# Replacements in a nanobody designed against the molybdopterin synthase sulfur carrier subunit

The target is the molybdopterin synthase sulfur carrier subunit from Bacillales.

Target sequence: MNKVLLFAHLKEIAGQSSLEIDAAGQTVQSVRDTLVASLGNLDGVMIAVNEEFATDEIVIQAGDEIALIPPVSGG

Starting nanobody, numbered sequentially rather than by an antibody scheme: QLQLVESGGGLVQAGGSLRLSCTASGSAYAMGWFRQGPGKEREFVAYITTKSGSTYYADSVKGRFTISRDNAKNTLYLQMNSLKSEDTAVYYCAAFSRDSDYPYDVWGKGTRVTVSS

Modelled complex:
């Protein structure tokens, strides 16, 4: 399982400050595509894995912490 | 409570350089600079992660601005070179941190940069 931290307006969209997903073996790109369905457009959102910005080809491992950091504050 | 204090803003001639500083009272997940020009919405300038020092820049500043961090002093810097009138804005330091499992963002009060011809 992977915890997804939702910064700024993303936690308002989800109605909670974090999500738990099963992303082990998926790329960051695959996780981004999957989360669009629940969070909406993620263009420009930076993704960090274990406190390090990740490129889209990085593969998620079990227990990895994922953070979604939008490029602007929703307020 | 994480607090951010910006400094280094001022009046500078086009083509000139200026260095902004932001001192954080504690650690953050990531830090960045944003700016708001006259009559415009706030826009992203640059990010840096605390752990690895990974950087990311807006296209409008790439090659001219450099973000860096002194981890020992929790101080964020923005080196701005080749300044243009369109860089005139209030520059905000931002930190993206968390309290246990609750992520939050913190913003400084801003520092004004005016680029004159």
């Amino acid at each position: 399982m992977n915890k997804v931290l939702l910064f700024a307006h993303l936690k308002e969209i989800a109605g909670q400050s974090s999500l738990e997903i099963d992303a082990a073996g998926q790329t960051v790109q695959s996780v981004r595509d999957t989360l669009v369905a629940s969070l909406g457009n993620l263009d420009g959102v930076m993704i960090a894995v274990n406190e390090e910005f990740a490129t889209d080809e990085i593969v998620i491992q079990a227990g990895d912490e994922i953070a979604l950091i939008p490029p602007v504050s929703g307020g | 409570q994480l607090q951010l204090v910006e400094s280094g803003g001022g009046l500078v001639q086009a083509g000139g350089s200026l260095r902004l500083s932001c001192t954080a009272s504690g650690s953050a997940y990531a830090m960045g600079w944003f700016r708001q020009g006259p009559g415009k919405e706030r826009e992203f300038v640059a990010y840096i992660t605390t752990k690895s020092g990974s950087t990311y820049y807006a296209d409008s500043v790439k090659g001219r601005f450099t973000i860096s961090r002194d981890n020992a002093k929790n101080t964020l810097y923005l080196q701005m070179n080749s300044l243009k009138s369109e860089d005139t804005a209030v520059y905000y330091c931002a930190a993206f941190s968390r309290d246990s499992d609750y992520p939050y963002d913190v913003w400084g009060k801003g520092t004004r940069v005016t680029v004159s011809s």

All structures and binding effects described here are computed predictions, not experimental findings.

## p.Ser52Tyr/p.Tyr102Phe/p.Tyr104Arg/p.Asp105Asn

In the predictions, this variant looks like a step backward from the starting design, which remains the reference. Binder Ser52 originally rests against target Glu52, and binder Tyr102 against target Lys11 and Ser17, while positions 104 and 105 only graze the surface. The variant cannot be placed reliably on the target, so the loss cannot be traced to a particular replacement.

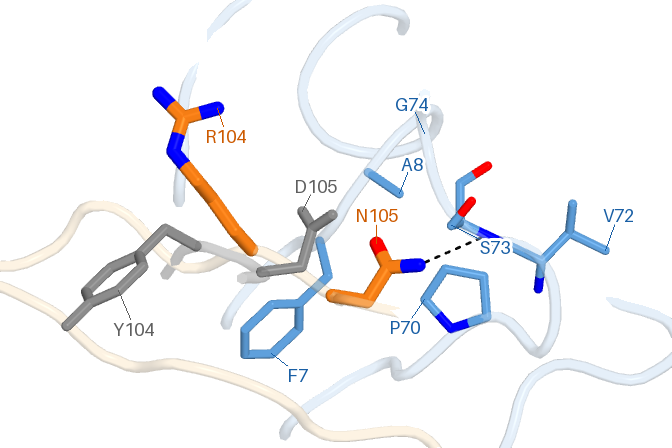
Binder replacements p.Asp105Asn/p.Tyr104Arg near target Phe7, Ala8 and Ser73, with old side chains gray, new ones orange and target residues blue. Throughout, dashed lines are the polar contacts of just the one model drawn; the text follows the consensus of the predictions, so the two can differ.

## p.Lys51Arg/p.Phe96Asp/p.Pro103Ala

When these replacements are applied, predicted binding weakens sharply, and the reference stands. Binder Phe96 normally lies against target Phe7 and Ile69, binder Pro103 along target Leu5, Leu6, Phe7 and Ser17, and binder Lys51 beside target Glu51. No dependable arrangement emerges for the variant. Burying aspartate against nonpolar side chains is a plausible cost, although the smaller binder Ala103 may also contribute.

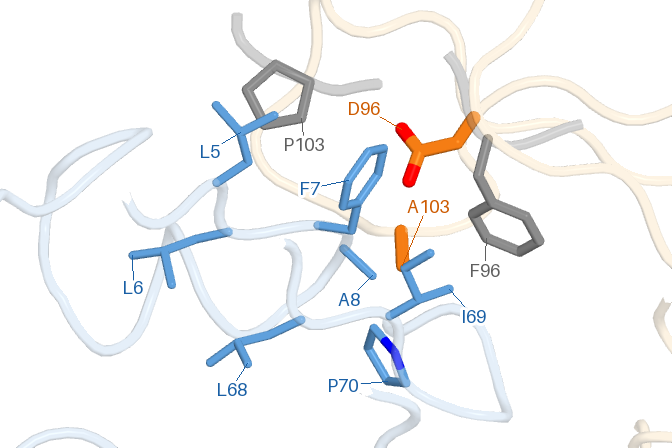
Binder replacements p.Pro103Ala/p.Phe96Asp, overlaid on the earlier design's pose, with target Leu5, Leu6, Phe7 and Ile69.

## p.Ala30Lys/p.Ser54Asp/p.Phe96Met

The sequence containing these replacements is predicted to bind more loosely and is set aside. Its position on the target is uncertain, leaving the old contacts as the only guide. Binder Lys30 would bring charge near target Ile69, and binder Asp54 could be repelled by target Glu52. Methionine keeps position 96 nonpolar but gives up the ring that meets target Phe7.

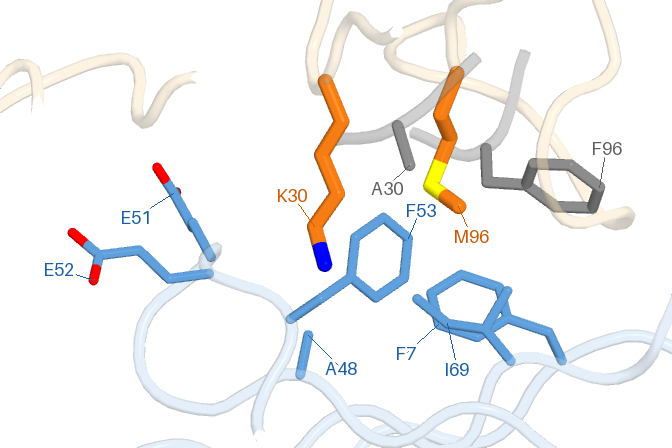
Binder replacements p.Ala30Lys/p.Phe96Met with target Phe7, Phe53 and Ile69.

## p.Ala30Phe/p.Lys51Gln/p.Ser52Arg

Against the target, this variant is predicted to perform on par with the reference, and it is not retained. Binder Phe30 reaches target Ile69 more fully than alanine does, and binder Arg52 maintains contact with target Glu52. However, binder Gln51 only skims target Glu51, and binder Phe44 and Tyr47 draw away from target Pro71. The gains and losses may cancel.

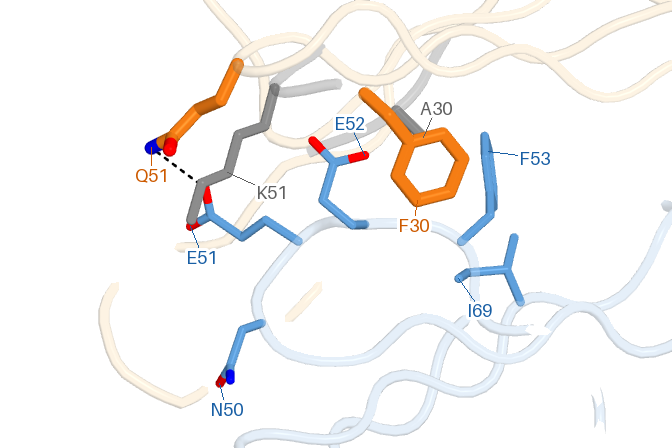
Binder replacements p.Ala30Phe/p.Lys51Gln with target Glu51, Phe53 and Ile69.

## p.Tyr29His/p.Ala30Ile/p.Thr49Phe/p.Lys51His

As modelled, this variant probably binds about as strongly as the reference, which is kept. Binder His29 meets target Phe7 but abandons tyrosine's contacts with target Ala48, Glu51, Ala67 and Ile69. Binder Phe49 and Ile30 cover much of that surface, which suggests compensation by neighbouring hydrophobic side chains. Binder His51 hydrogen-bonds to target Glu51, while binder Asp101 loses its salt bridge to target Lys3.

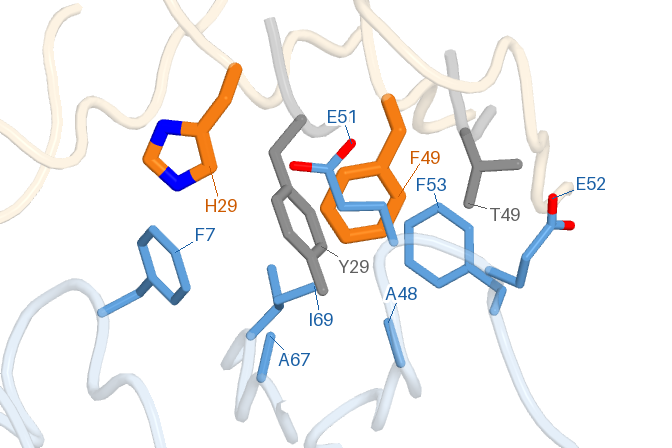
Binder replacements p.Tyr29His/p.Thr49Phe with target Phe7, Ala48, Glu51, Phe53 and Ile69.

## p.Ser54Arg/p.Tyr56His/p.Phe96Arg/p.Tyr102Phe

This variant looks like a large step backward in predicted binding and is discarded. No trustworthy geometry is obtained. Binder Arg96 would put a charge against target Phe7 and Ile69, and the earlier aspartate variant suggests that this patch suits neither sign. The accompanying replacements, including that of binder Tyr56 beside target Met46, prevent a firm attribution.

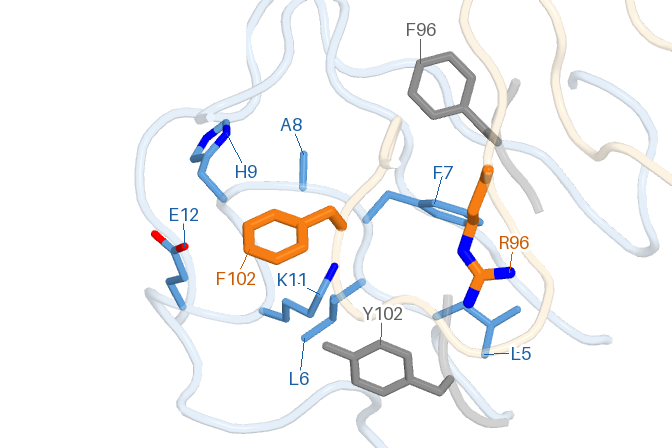
Binder replacements p.Phe96Arg/p.Tyr102Phe, overlaid on the earlier design's pose, with target Phe7, Ala8 and Lys11.

## p.Tyr29Asn/p.Tyr47Trp/p.Ser54Asn/p.Ser97Asn

With these replacements, binding is expected to weaken, and the reference is unchanged. Both serines are peripheral, whereas binder Tyr29 and Tyr47 flank target Ile69 and hydrogen-bond to the backbones of target Glu51 and Pro70, respectively. Asparagine offers less nonpolar surface, and tryptophan lacks the hydroxyl. Either could matter, but the variant's placement is too uncertain to tell.

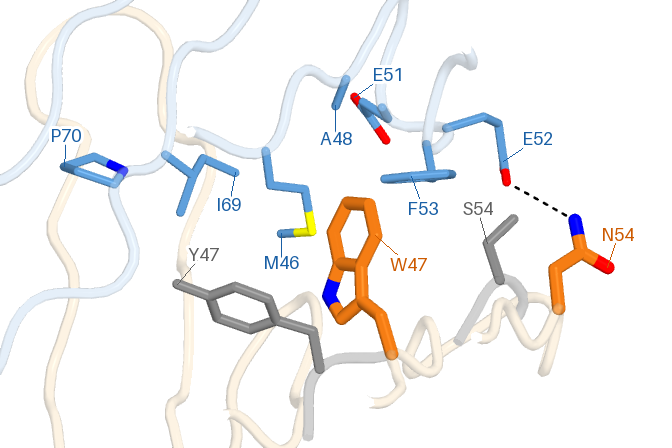
Binder replacements p.Tyr47Trp/p.Ser54Asn with target Met46, Glu52, Phe53 and Pro70.

## p.Tyr29Glu/p.Thr49Gln/p.Ser54Val/p.Arg98Lys

This sequence is computed to bind more loosely and is not carried forward. Its contacts cannot be assigned with confidence. Binder Glu29 would place an acid near target Glu51 and remove a ring from target Ala48, Ala67 and Ile69, both plausible penalties. The contacts of binder Thr49 with target Phe53 and of binder Arg98 with target Glu65 could also be disturbed.

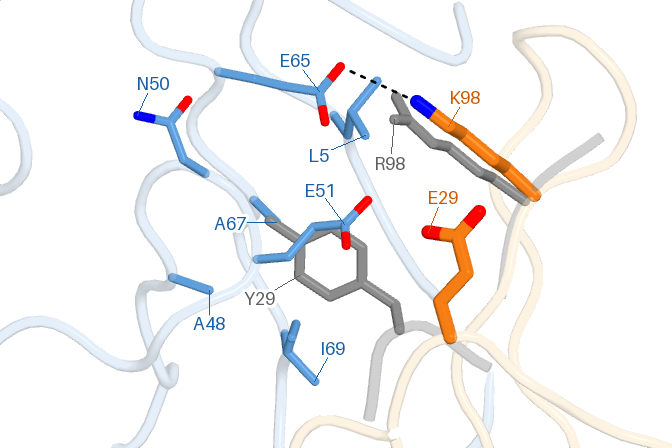
Binder replacements p.Tyr29Glu/p.Arg98Lys with target Leu5, Glu51, Glu65 and Ile69.

## p.Thr49Ile/p.Lys51Arg

Against the target, this variant is predicted to perform better, and it becomes the reference. Binder Ile49 keeps threonine's contacts with target Glu52 and Phe53 and extends to target Glu51, which binder Arg51 also touches. Isoleucine preserves threonine's branching while adding nonpolar surface, which may suit the neighbouring target ring.

The whole nanobody also shifts. Binder Tyr29 reaches target Phe7, binder Ser52 leaves target Glu52 to hydrogen-bond with the backbone of target Glu51, and binder Phe44 and Tyr47 lose contact with target Pro71. The benefit cannot be assigned to either replacement alone.

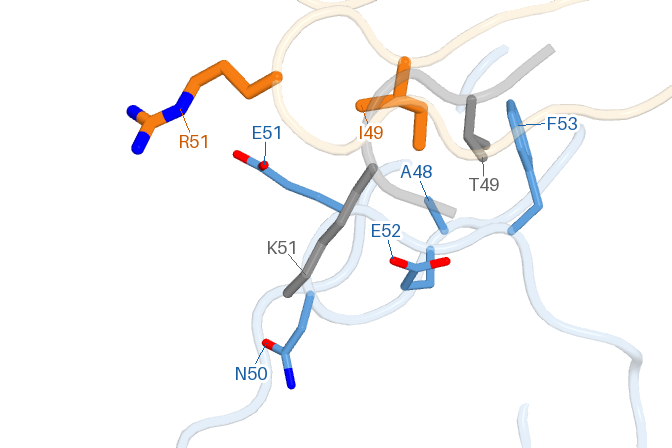
Binder replacements p.Thr49Ile/p.Lys51Arg with target Glu51, Glu52 and Phe53.

## p.Tyr29Asn/p.Tyr56Leu

According to the prediction, this variant probably binds far less strongly, so the reference holds. Binder Tyr29 now spans target Leu5, Phe7, Glu51, Ala67 and Ile69, while binder Tyr56 covers target Met46 and Phe53. Without these rings, no well-defined complex is obtained. The smaller side chains presumably leave too much of this largely hydrophobic surface uncovered.

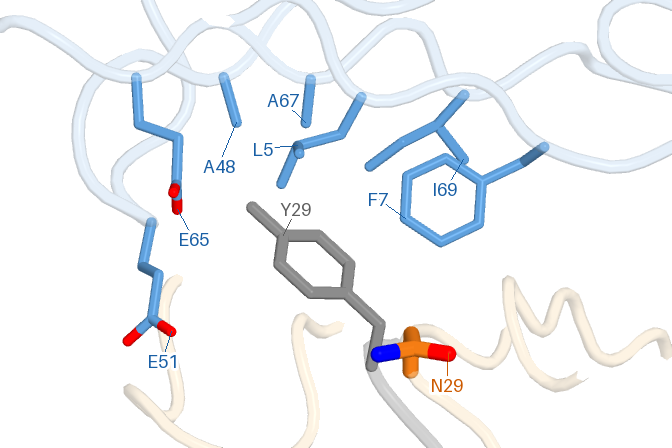
Binder replacement p.Tyr29Asn with target Leu5, Phe7, Glu51, Ala67 and Ile69.

## p.Ser97Val/p.Arg98Tyr/p.Tyr102Asp/p.Pro103Thr

This variant looks like an improvement in predicted binding, and all its replacements enter the reference. At binder position 98, a salt bridge to target Glu51 in the shifted pose gives way to a tyrosine that leans on target Leu5 and hydrogen-bonds to target Lys3. Binder Asp102 exchanges a backbone hydrogen bond with target Lys11 for a salt bridge, and also hydrogen-bonds to target Ser17.

Binder Pro103 scarcely reaches the target after the shift, but Thr103 settles against target Leu6, Phe7 and Ser17, with hydrogen bonds to target Lys11, Ser17 and the Leu6 backbone. Threonine supplies a hydroxyl and a backbone NH that proline lacks. Binder Val97 remains marginal, so the gain plausibly reflects the new polar network, although no replacement is isolated.

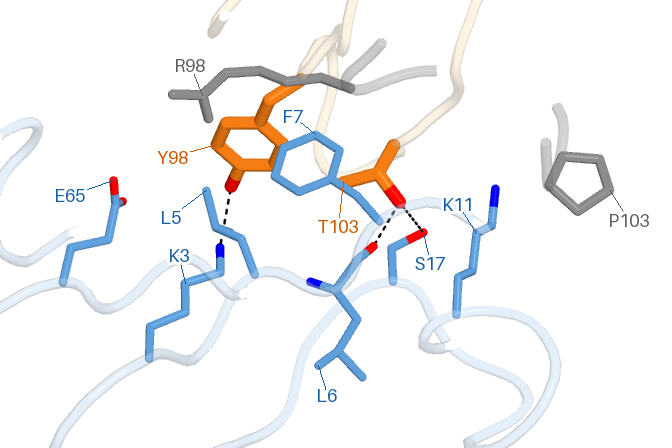
Binder replacements p.Arg98Tyr/p.Pro103Thr with target Lys3, Leu5, Leu6, Lys11 and Ser17.

## p.Ile49Phe/p.Thr103His

When this pair is applied, binding is expected to weaken greatly, and neither replacement is kept. Binder Phe49 trades target Glu52 for target Ala48 and Ile69. Binder His103 preserves much of threonine's hydrogen bonding but loses close packing with target Leu6 and the backbone hydrogen bond to target Ser17. Larger rings may fit less comfortably, but these modest changes do not explain the size of the decline.

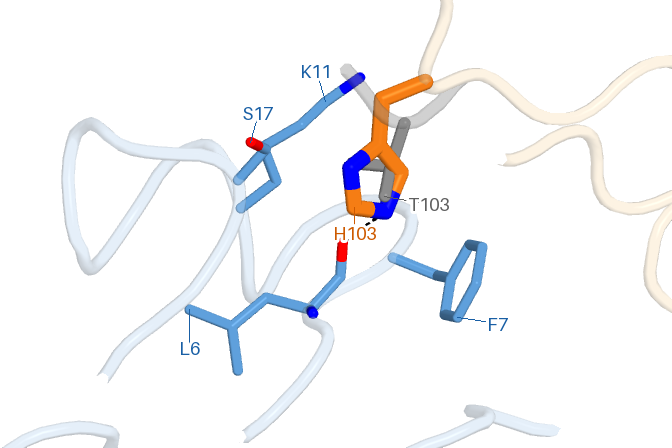
Binder replacement p.Thr103His with target Leu6, Phe7, Lys11 and Ser17.

## p.Ala28Thr/p.Ile49Phe/p.Val97Ser/p.Ser100Gly

The sequence carrying these replacements is predicted to bind more loosely and is dropped. Binder positions 28 and 100 make no persistent contact before or after, and position 97 still only brushes target Phe7. Binder Phe49 again leaves target Glu52 for target Ala48 and Ile69. Its recurrence in unfavourable variants suggests that isoleucine suits this reference better, even though phenylalanine is tolerated in the earlier His29 variant.

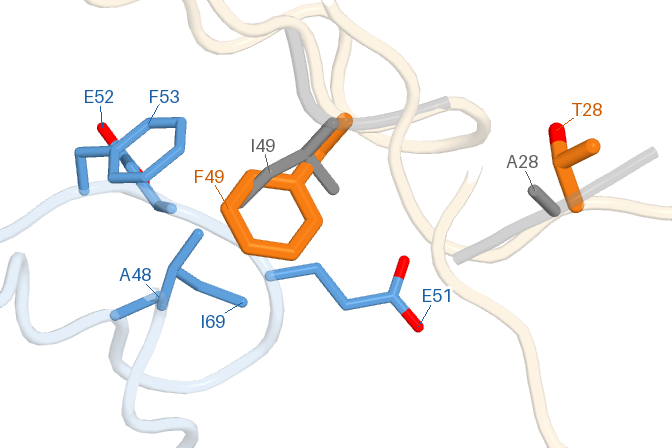
Binder replacements p.Ile49Phe/p.Ala28Thr with target Ala48, Glu52, Phe53 and Ile69.

## p.Ser54Gly/p.Val97Ile/p.Tyr98Pro/p.Thr103Pro

Against the target, this variant is predicted to perform far worse, and the reference remains. Binder Gly54 forfeits serine's hydrogen bonds to target Glu52 and the Phe53 backbone, while binder Pro98 loses target Lys3 and Leu5. Binder Pro103 keeps none of threonine's hydrogen bonds, and binder Ile97 stays peripheral. Losing polar anchors on two loops at once could account for the decline.

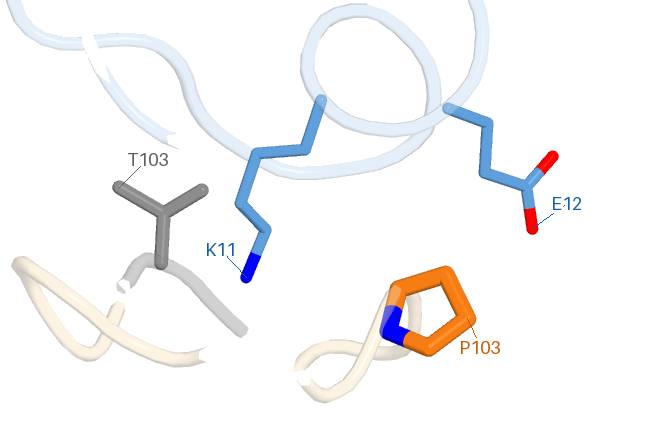
Binder replacement p.Thr103Pro, with the old binder overlaid on the new pose, near target Lys11 and Glu12.

## p.Ala28Thr/p.Ala30Val/p.Ser100Gly

As modelled, this variant probably binds more strongly, and it becomes the reference. Binder Val30 sits against target Ile69, which alanine hardly reaches. Binder Thr28 still has no stable partner, and binder Gly100 only grazes target Lys3. Added hydrophobic contact from valine is a plausible explanation, though it is not tested alone.

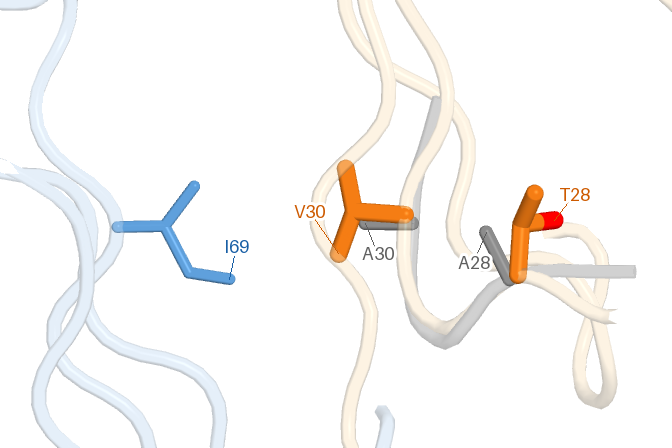
Binder replacements p.Ala30Val/p.Ala28Thr with target Ile69.

## p.Ser52Asn/p.Thr55Leu/p.Phe96Tyr/p.Tyr98Val

This variant looks like a step backward in predicted binding and is not retained. Binder Tyr96 keeps phenylalanine's contacts and adds hydrogen bonds to the target backbone at Pro70 and Val72, as binder Asn52 does at target Asn50. Binder Leu55 remains marginal. However, binder Val98 leaves target Lys3 and Leu5 for Phe7, and binder Thr103 loses a hydrogen bond to target Ser17. These losses, or the cost of burying polar groups, may outweigh the new bonds.

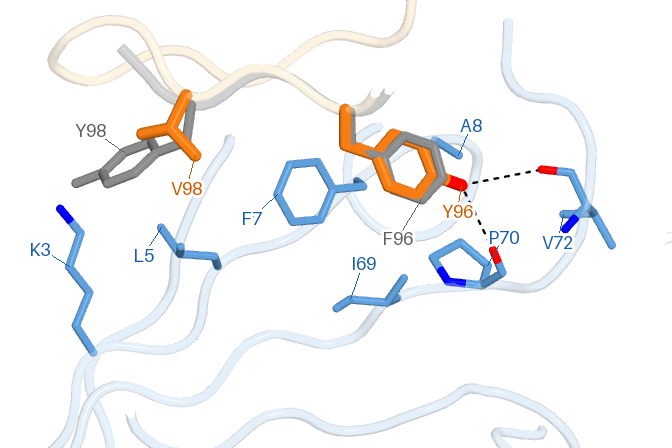
Binder replacements p.Phe96Tyr/p.Tyr98Val with target Lys3, Leu5, Phe7, Pro70 and Val72.

## p.Tyr29Ala/p.Tyr47Val/p.Ser52Ile

When these replacements are applied, binding is expected to weaken greatly, so the reference stands. Binder Ala29 keeps none of tyrosine's contacts. Binder Val47 still meets target Met46 and Phe53 but loses Ile69 and the hydrogen bond to the Pro70 backbone. Binder Ile52 trades a hydrogen bond to the target Glu51 backbone for contact with Glu52. The two small side chains probably cannot fill the space the tyrosines leave.

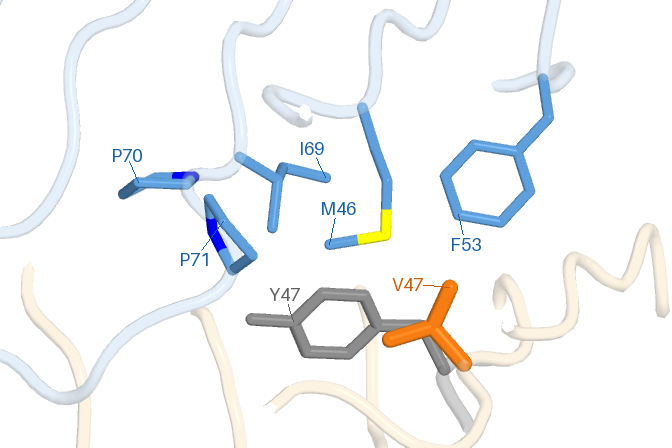
Binder replacement p.Tyr47Val with target Met46, Phe53, Ile69 and Pro70.

## p.Tyr47Trp/p.Tyr98Glu

The sequence containing this pair is predicted to bind about as tightly as the reference and is not adopted. Binder Trp47 still covers target Met46, Phe53 and Ile69, but without the hydrogen bond to the Pro70 backbone. Binder Glu98 stays against target Leu5 and turns the hydrogen bond with target Lys3 into a salt bridge, a gain perhaps offset by repulsion from nearby target Glu65.

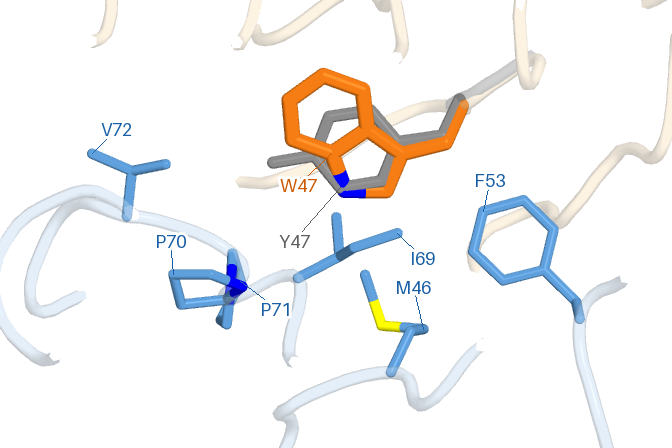
Binder replacement p.Tyr47Trp with target Met46, Phe53, Ile69 and Pro70.

## The final design and what the predictions favour

The best design is the last reference, p.Ala28Thr/p.Ala30Val/p.Thr49Ile/p.Lys51Arg/p.Ser97Val/p.Arg98Tyr/p.Ser100Gly/p.Tyr102Asp/p.Pro103Thr. It is predicted to bind far better than the starting nanobody, with a confidently modelled interface.

Final sequence: QLQLVESGGGLVQAGGSLRLSCTASGSTYVMGWFRQGPGKEREFVAYIITRSGSTYYADSVKGRFTISRDNAKNTLYLQMNSLKSEDTAVYYCAAFVYDGDDTYDVWGKGTRVTVSS

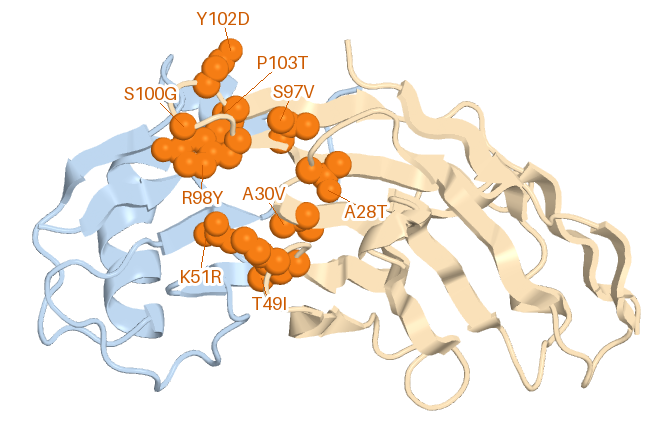
The final complex, with the target pale blue, the binder pale orange and side chains that differ from the start as orange spheres.

The predictions favour aromatic side chains at binder positions 29, 47, 56 and 96, covering the hydrophobic surface around target Phe7, Met46, Phe53 and Ile69. Branched nonpolar side chains, binder Val30 and Ile49, fill in beside them, while binder Phe34, Phe44 and Trp107 line the target stretch from Pro71 to Ser73.

Around this core, they favour matched polar groups. Binder Arg51 pairs with target Glu51, and binder Asp102 with target Lys11. Small hydroxyl-bearing residues suit binder positions 52 and 54, beside target Glu51 to Phe53, and position 103, beside target Leu6 and Ser17. Binder position 98 is best served by a side chain that reaches both target Leu5 and Lys3.

The predictions argue against charge at binder position 96, small replacements for the core tyrosines, proline or histidine in place of Thr103, and phenylalanine in place of Ile49. Every variant combines several replacements, so each of these preferences remains an inference.